# Tuning a helical minibinder against a CopG family protein

The residue to find first in this site is a methionine, set in a greasy helical stretch of the target and surrounded by binder side chains. The target is a bacterial ribbon-helix-helix protein of the CopG family, and the binder has 92 residues in three helices. Every structure here is a prediction, and every outcome is computed from those structures rather than measured.

Target sequence: MARKVNRNPRVQVTLSPEAMAVLDELAILSEQPRSAILSELVDVALPAMSVTLEALRVVRRQPEEARKLLSQFAHQQTAHLAQAQLDLDASLDARTVKGRRRKMKGDPIG

Starting binder: DELKEALKRRGVIQALRSFAGQLQDLAERFADKKIDSDEFFGELAEIFLRFGEELKELMKKMGADDEEITRTIDERAAELKELEREYEAARQ

Predicted starting complex, target first:
Amino acid sequence: MARKVNRNPRVQVTLSPEAMAVLDELAILSEQPRSAILSELVDVALPAMSVTLEALRVVRRQPEEARKLLSQFAHQQTAHLAQAQLDLDASLDARTVKGRRRKMKGDPIG
Amino acid sequence: DELKEALKRRGVIQALRSFAGQLQDLAERFADKKIDSDEFFGELAEIFLRFGEELKELMKKMGADDEEITRTIDERAAELKELEREYEAARQ
């Protein structure tokens, strides 16, 4: 079995299944929330690259299918990311309002 | 540090929103017949490569450089370069 040819986004992920399992295990073993950057990279950015590679793979023979893949992904991610932005902005605003002191406890902080 | 982490996450979210917007714009221009499939492939490849480099730069600026994630991004870019060669060969 060629090491990446048969998986997209699972087929074209060049990371081996063993490496993916290690990343998952490390996230679980930490038990604390993942860093915001690692969480966004693992949960959103890497899948985004995989969807784009799949679109690139099919665009020559199935350009309308490639368009649909991108449109569906972009639409879903726009809604998700807009909500994530709103939640983050609300959290930052709460910290900014109380955080002129930084001493107020009890505010929800992400 | 919680505030610093939130601001770092904000940067990644903004990069992802920009990326999704570029994909949506590209898909719309193809659907509206403003570009053909060769232009579609080329612009999508450029967006992909630029996004991968942007992610690596963001990680460095935020002090969150991760060797395995960077390696994954580079491997995805190398796979794209193979797809570009295949695409060009099929066009000829």
């Amino acid at each position: 079995m060629a090491r990446k040819v048969n998986r997209n986004p699972r087929v074209q992920v060049t990371l081996s299944p063993e490496a993916m399992a290690v990343l998952d295990e490390l996230a679980i073993l930490s038990e604390q929330p993942r860093s915001a950057i690692l969480s966004e990279l693992v949960d959103v950015a890497l899948p985004a690259m995989s969807v784009t590679l799949e679109a690139l793979r099919v665009v020559r023979r199935q350009p309308e299918e490639a368009r649909k893949l991108l449109s569906q992904f972009a639409h879903q991610q726009t809604a998700h990311l807009a909500q994530a932005q709103l939640d983050l902005d609300a959290s930052l605003d709460a910290r900014t309002v109380k955080g002129r002191r930084r001493k107020m406890k009890g505010d929800p902080i992400g | 540090d919680e505030l610093k982490e939130a601001l770092k996450r904000r940067g990644v979210i903004q990069a992802l929103r920009s990326f999704a917007g570029q994909l949506q714009d590209l898909a719309e221009r193809f659907a509206d017949k403003k570009i053909d499939s060769d232009e579609f492939f080329g612009e999508l490849a450029e967006i992909f490569l630029r996004f991968g480099e942007e992610l690596k730069e963001l990680m460095k600026k935020m002090g969150a450089d991760d060797e395995e994630i960077t390696r994954t991004i580079d491997e995805r870019a190398a796979e794209l370069k193979e797809l570009e060669r295949e695409y060009e060969a099929a066009r000829q």

That methionine is target Met49, covered by binder Phe48, Phe51, Ile73 and Arg76. All swaps are in the binder, and each mutant is compared with the parent, meaning the best design so far.

## 1. Ile13Leu + Ala31Phe

Ile13Leu + Ala31Phe is far inferior by the score. In the parent's first helix, Ile13 sits against target Ala84 and Gln85, while Ala31 only grazes target Arg67. The mutant has no reliably predicted binding position. Either the altered branching at 13 or the bulky ring at 31 could be responsible, and the starting design remains the parent.

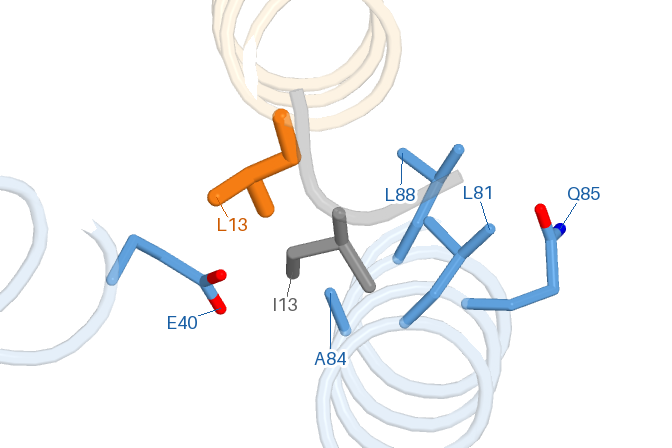
Ile13Leu, with the old side chain in gray, the new one in orange and target residues including Ala84, Gln85 and Leu88 in blue. Throughout, dashed lines are the polar contacts of just the one model drawn; a bond that most other predictions lack is treated as absent in the text.

## 2. Phe48Tyr + Arg76Gln

By the score, Phe48Tyr + Arg76Gln is much inferior, so it is dropped. Binder Phe48, in the second helix, lies against target Met49, Thr52 and Leu53. From the third helix, Arg76 also covers target Met49 and Leu53, and hydrogen-bonds to Ser50 and the Leu46 backbone. The mutant cannot be placed with confidence. A hydroxyl may be costly to bury here, and glutamine may lack arginine's reach.

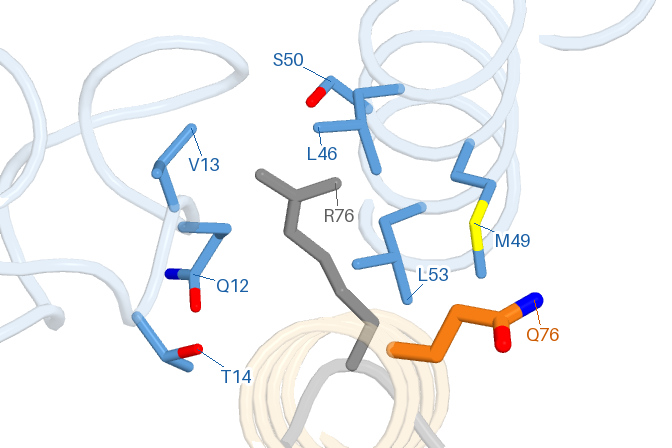
Arg76Gln overlaid on the parent's pose, near target Leu46, Met49, Ser50 and Leu53.

## 3. Phe19Trp + Glu79Asp

Phe19Trp + Glu79Asp proves far inferior by the score, and the parent stays. Binder Phe19 rests on target Ala48, and binder Glu79 forms a salt bridge with target Arg57. Tryptophan's double ring may crowd the first spot, while aspartate is shorter than glutamate and less comfortable in a helix. The predicted complex is too uncertain to separate these ideas.

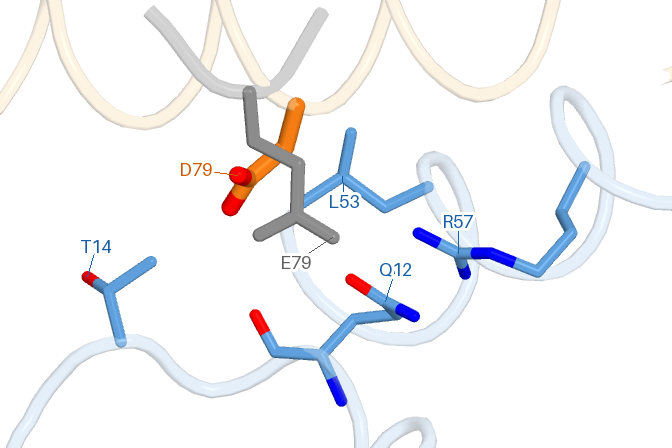
Glu79Asp superimposed on the parent's pose, beside target Leu53 and Arg57.

## 4. Leu23Val + Phe30Val

The score rates Leu23Val + Phe30Val as greatly inferior, and neither swap is kept. Both shrink side chains on the first helix. Binder position 23 keeps target Leu70 but loses Phe73, and position 30 keeps target Arg67 but loses Pro63. The binder shifts, gaining contacts with target Ile37 and Val13 while its Ala6 leaves target Leu92. The valines probably fill too little of this surface.

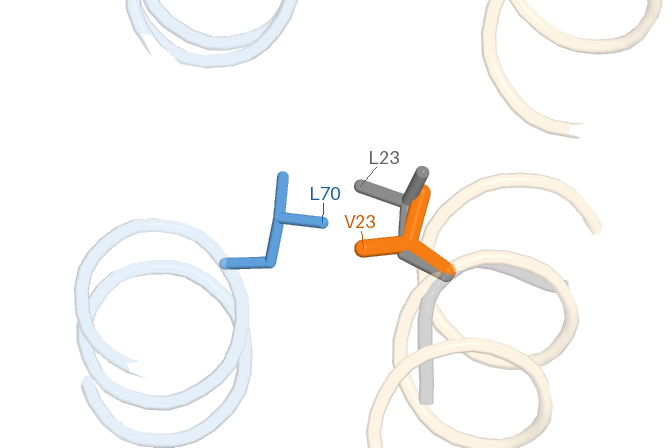
Leu23Val next to target Leu70, with the parent overlaid on the new pose.

## 5. Val12Leu + Leu16Asn

Val12Leu + Leu16Asn is inferior by a wide margin on the score and is discarded. In the parent, Val12 touches target Ile37, and Leu16 nestles among target Val44, Ala45 and Leu81. No dependable complex emerges. Asparagine is the chemical suspect, since those nonpolar side chains offer its amide no hydrogen bonds, but this pair alone cannot show that.

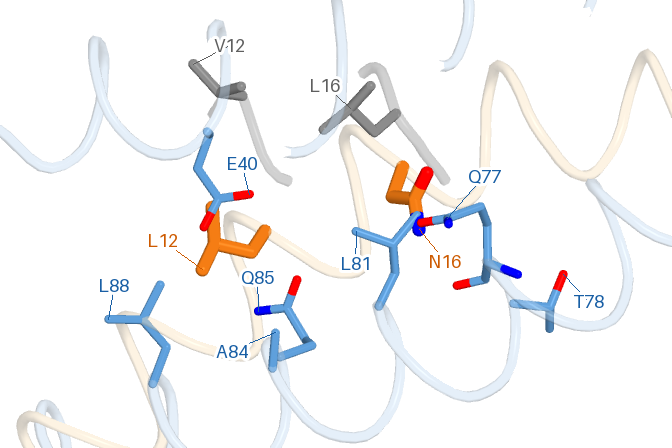
Leu16Asn and Val12Leu laid onto the parent's pose, with target Glu40, Leu81, Ala84 and Leu88.

## 6. Arg17Leu + Ala64Leu

Arg17Leu + Ala64Leu is superior by the score. On the first helix, Arg17 lies against target Leu81 and Ala82, whereas the new leucine meets target Thr78 and Leu81. In a binder loop, Ala64 scarcely reaches target Ile37, and leucine makes that a proper contact. Both swaps plausibly improve nonpolar packing, though neither can take sole credit. This mutant becomes the parent.

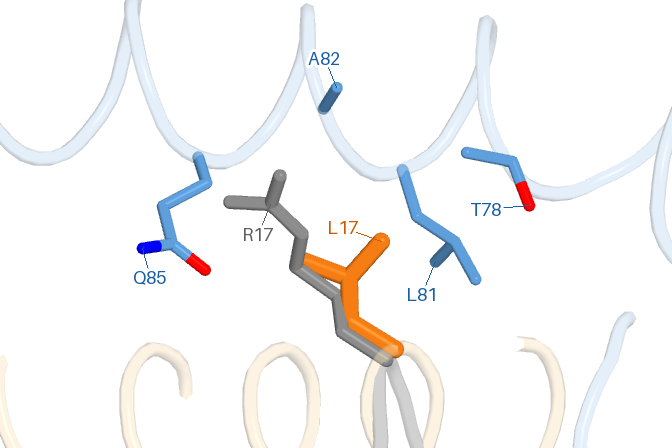
Arg17Leu among target Thr78, Leu81, Ala82 and Gln85.

## 7. Leu17Phe + Glu67Leu

Leu17Phe + Glu67Leu comes out inferior by the score, leaving the parent in place. The ring keeps leucine's contacts with target Thr78 and Leu81 and adds Ala82. Binder position 67, in the third helix, has no consistent target contact before or after. The contacts do not explain the decline, although an exposed leucine at 67 could be a liability.

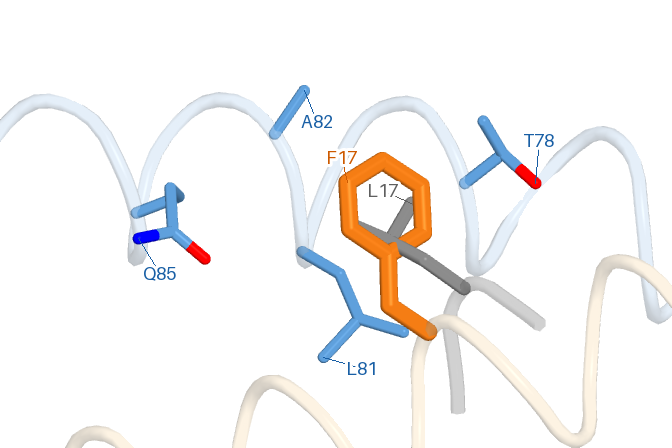
Leu17Phe facing target Thr78, Leu81, Ala82 and Gln85.

## 8. Ala27Trp + Leu44Ser

Ala27Trp + Leu44Ser is far inferior by the score and goes no further. From the second helix, Leu44 fits among target Thr52, Ala55, Leu56 and Leu70, and serine retains only Leu56. Binder Ala27 skims target Arg67 and Ser71, whereas tryptophan reaches Leu70. The binder moves, and despite some new contacts elsewhere, its Leu23 loses target Leu70 and its Phe40 loses target Ala66. Added bulk nearby apparently cannot replace a well-seated leucine.

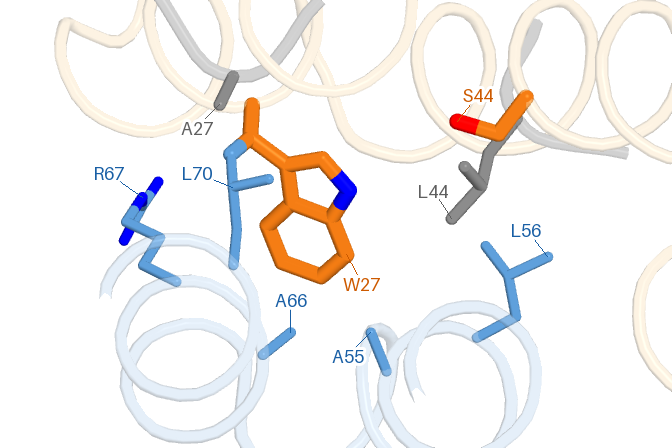
Ala27Trp and Leu44Ser near target Ala55, Leu56, Arg67 and Leu70, with the parent laid onto the new pose.

## 9. Leu17Phe + Arg76Leu

With Leu17Phe + Arg76Leu, the design is much inferior by the score, so the parent stands. Binder Leu17 contacts target Thr78 and Leu81, while binder Arg76 lies along target Met49 and Leu53 and hydrogen-bonds to Ser50. The mutant's placement is unreliable. Leu17Phe accompanies a milder decline in mutant 7, which hints that losing arginine's length and polar tip matters, though the partner swaps differ.

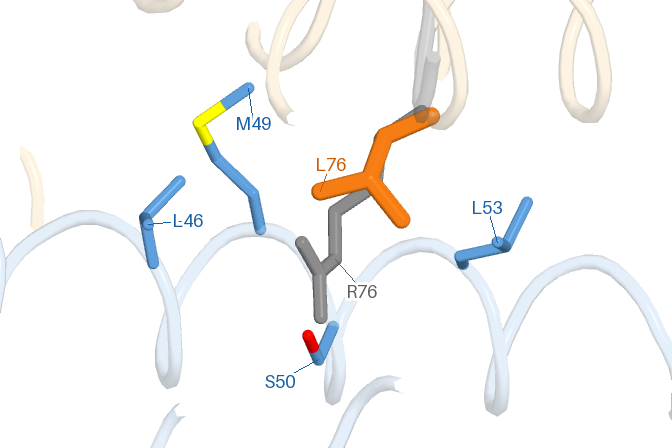
Arg76Leu beside target Leu46, Met49, Ser50 and Leu53.

## 10. Ala45Gly + Leu83Phe

Ala45Gly + Leu83Phe is greatly inferior by the score and is set aside. In the parent, Ala45 just brushes target Leu56, and Leu83 leans on target Arg57. The prediction settles on no clear arrangement for the mutant. Glycine could loosen the second helix, or a rigid ring could fit poorly on the third.

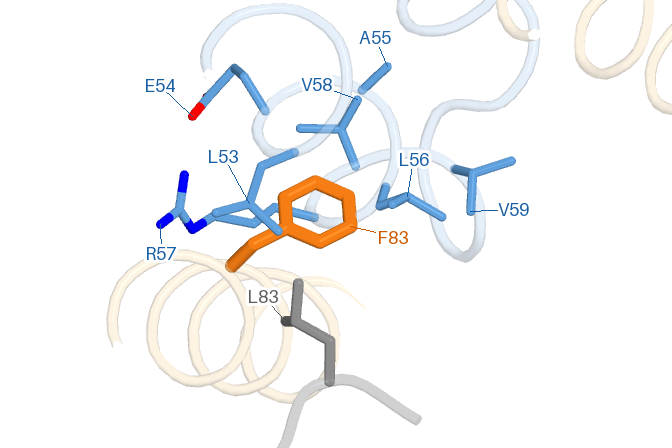
Leu83Phe overlaid on the parent's pose, near target Leu53, Leu56, Arg57 and Val59.

## 11. Gln24Lys + Glu67Ala

By the score, Gln24Lys + Glu67Ala is far inferior, and the parent is unchanged. Binder Gln24 makes only glancing contact with target Ala74 and His75 in this parent, and binder Glu67 has no steady partner on the target. Even so, the mutant yields no trustworthy complex. Both swaps make the binder's charge more positive, but the contacts offer no explanation.

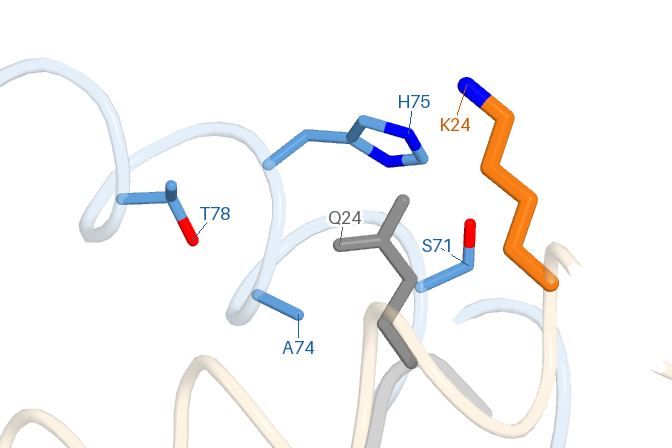
Gln24Lys superimposed on the parent's pose, with target Ser71, Ala74, His75 and Thr78.

## 12. Leu16Tyr + Ala20Val

Leu16Tyr + Ala20Val ranks as much inferior by the score and is not kept. The swaps enlarge residues one turn apart on the first helix, where Leu16 meets target Val44, Ala45 and Leu81 and Ala20 meets target Ala74. Crowding is a reasonable guess, but the mutant's position is too uncertain to check it.

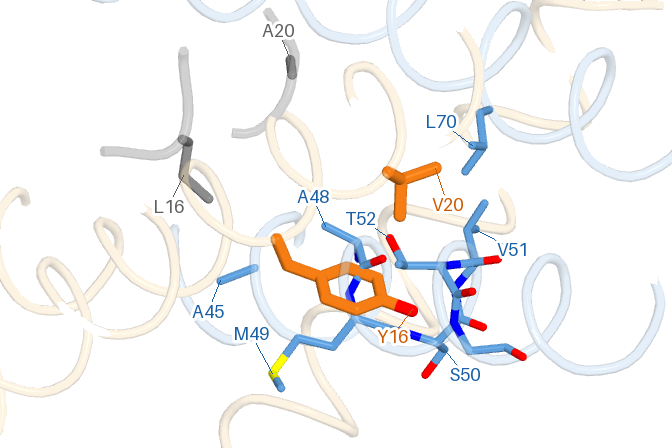
Leu16Tyr and Ala20Val laid onto the parent's pose, with target Ala45, Ala48, Met49, Thr52 and Leu70.

## 13. Leu44Trp + Leu55Tyr

The score finds Leu44Trp + Leu55Tyr far inferior, so both leucines stay. On the second helix, Leu44 is enclosed by target Thr52, Ala55, Leu56 and Leu70, and Leu55 touches target Ala45. No convincing complex is predicted with the larger rings. Together with the serine in mutant 8, this suggests that position 44 suits a medium-sized hydrophobe, although neither swap is tested alone.

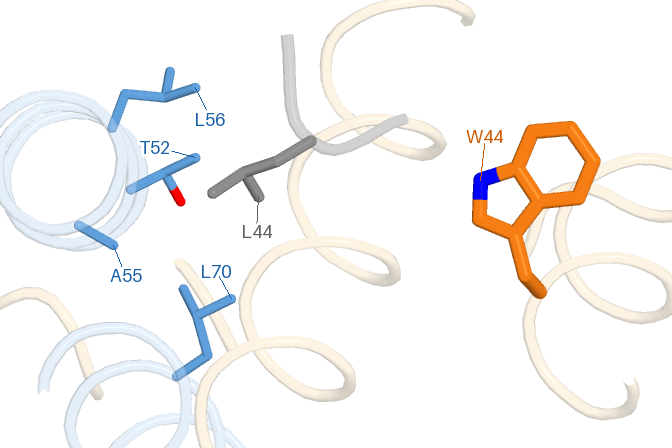
Leu44Trp overlaid on the parent's pose, among target Thr52, Ala55, Leu56 and Leu70.

## 14. Leu17Ile + Glu79His

Leu17Ile + Glu79His is inferior by a large margin on the score and is dropped. Binder Leu17 sits on target Thr78 and Leu81, while binder Glu79 touches target Leu53 and pairs with Arg57. The mutant cannot be positioned reliably. Isoleucine's branch near the backbone may fit badly, as may histidine's ring, and the cause remains open.

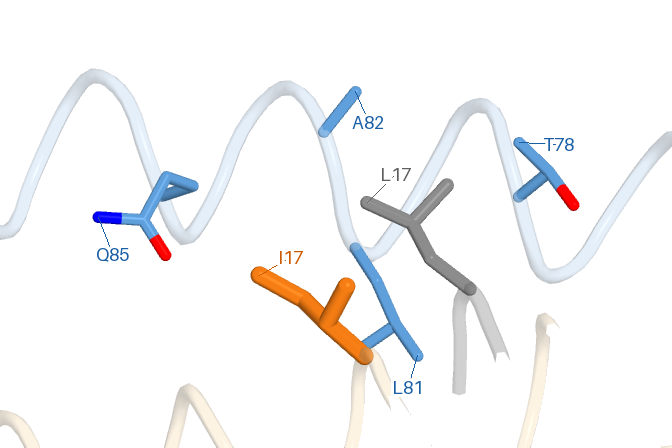
Leu17Ile beside target Thr78, Leu81, Ala82 and Gln85.

## 15. Phe41Ile + Leu83Tyr

Phe41Ile + Leu83Tyr turns out far inferior by the score, and the parent holds. Binder Ile41 touches target Leu56 and Val59, as phenylalanine does. Binder Tyr83 trades target Arg57 for Leu56, hydrogen-bonding to its backbone. Elsewhere, binder Ala27, Phe30 and Ala31 gain contacts while Arg9, Phe40 and Ala90 lose some. The contacts give no clear cause, but a new hydrogen bond evidently does not guarantee a gain.

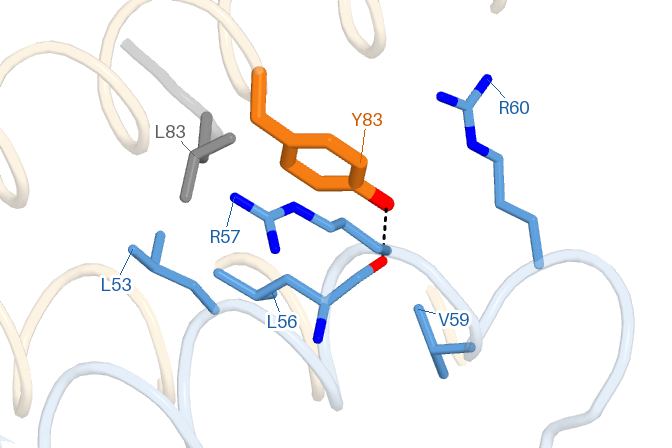
Leu83Tyr near target Leu56, Arg57, Val59 and Arg60.

## 16. Val12Leu + Phe19Tyr

By the score, Val12Leu + Phe19Tyr is superior, and it becomes the parent. Binder Val12 only skims target Ile37, Glu40 and Leu41, whereas the longer leucine settles against Glu40 and Leu41. Binder Tyr19 keeps the ring's contact with target Ala48 and adds a hydrogen bond to Thr52. Either change could supply the gain. Val12Leu also appears in mutant 5, so Leu16Asn now looks the likelier problem there.

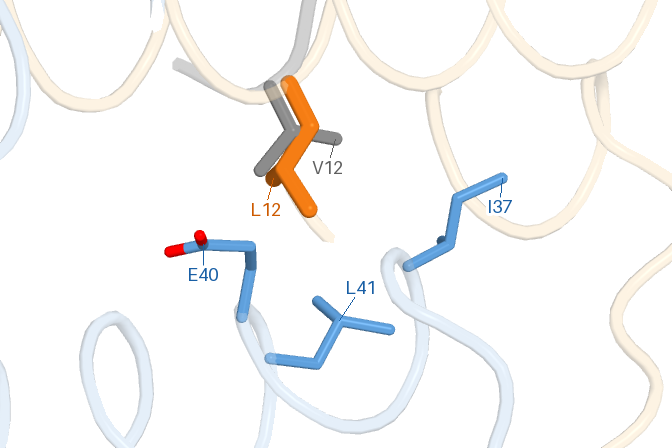
Val12Leu facing target Ile37, Glu40 and Leu41.

## 17. Gln24Val + Ile69Ser

Gln24Val + Ile69Ser is inferior by the score and is not carried forward. Valine keeps glutamine's contact with target Ala74 and adds His75. On the third helix, Ile69 covers target Leu41, Val42 and Leu46, but serine hardly reaches Val42 and Leu46. Binder Leu55 and Ile73 pick up target Leu41 and Leu46 respectively. Poorer cover of this greasy patch is a plausible cause, though valine is also a weaker helix former.

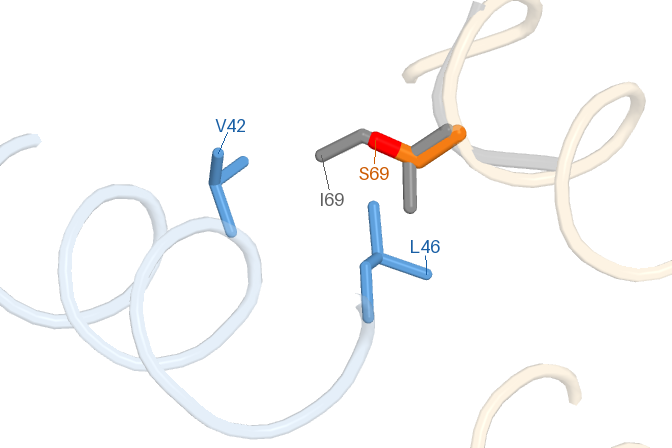
Ile69Ser beside target Val42 and Leu46, with the parent overlaid on the new pose.

## 18. Leu3Phe + Glu79Lys

Leu3Phe + Glu79Lys is about level with the parent by the score, so the parent stays. Binder Phe3 lies against target Leu92 and Arg95, which leucine only brushes. Binder Lys79 loses glutamate's contact with target Leu53 and its salt bridge to Arg57. Either that bridge contributes little, or the new ring makes up for its loss.

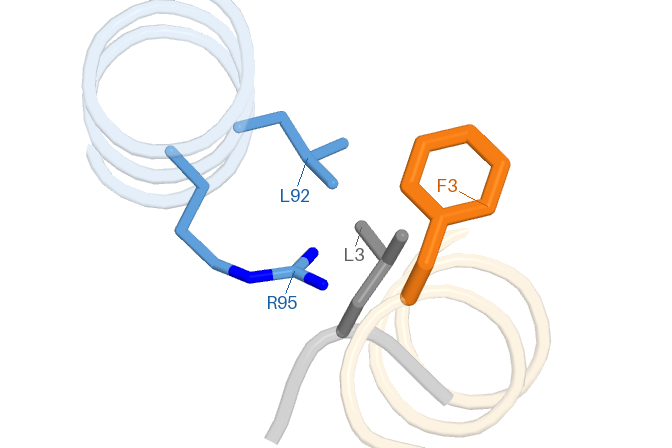
Leu3Phe near target Leu92 and Arg95, with the parent laid onto the new pose.

## 19. Asp66Trp + Leu80Met

Asp66Trp + Leu80Met is far inferior by the score and is discarded. In a binder loop, Asp66 grazes target Leu38, while Leu80 on the third helix presses against target Leu56. The mutant has no credible predicted placement. Tryptophan may disturb the loop, or flexible methionine may pack less neatly than leucine.

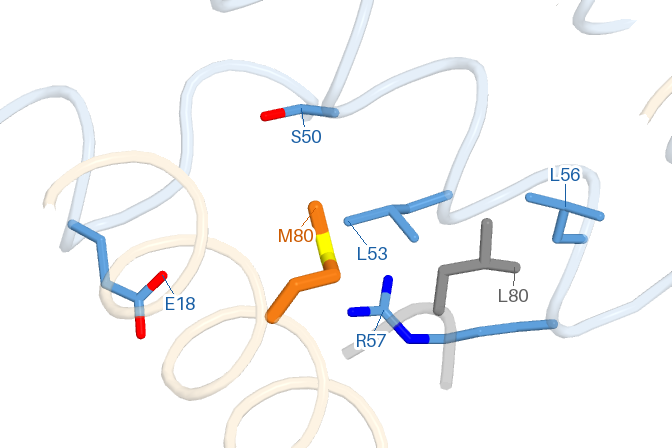
Leu80Met superimposed on the parent's pose, near target Leu53, Leu56 and Arg57.

## What this target wants from a binder

The best design overall is mutant 16, which carries Val12Leu + Arg17Leu + Phe19Tyr + Ala64Leu relative to the start and has a confidently predicted interface.

Final binder: DELKEALKRRGLIQALLSYAGQLQDLAERFADKKIDSDEFFGELAEIFLRFGEELKELMKKMGLDDEEITRTIDERAAELKELEREYEAARQ

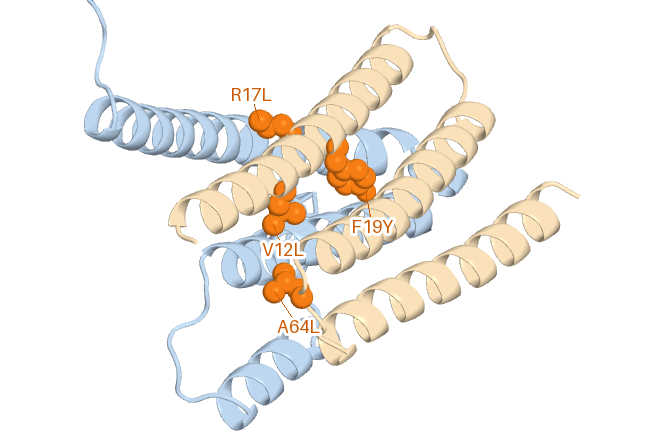
The whole final complex, with the target in pale blue, the binder in pale orange and side chains that differ from the start as orange spheres.

The predictions favor a long, closely fitted hydrophobic face. At its center, binder Phe40, Phe41, Leu44, Phe48 and Phe51 cover the target surface around Met49, Leu56, Val59 and Leu70. Binder Ile13, Leu16, Leu23 and Phe30 extend it along the first helix, and Ile69, Leu80 and Leu83 along the third.

The favored refinements are modest: leucines at binder positions 12, 17 and 64, facing target Leu41, Leu81 and Ile37 respectively, and a tyrosine at 19 that can hydrogen-bond to target Thr52. Binder Arg76 appears worth keeping for its long side chain across target Met49 and Leu53, although its hydrogen bonds are absent from the final model. Binder Arg9, Arg10 and Glu79 form salt bridges with target Glu40, Asp89 and Arg57. Those two binder arginines are untested, and the glutamate may be replaceable.

The predictions disfavor mutants that put small or polar residues in place of well-packed hydrophobes, or large rings in place of binder Leu16, Leu44 or Leu83. Because every swap comes with a partner, these preferences are inferences. Together they favor keeping the center of the interface intact and extending side chains that fall just short of the target.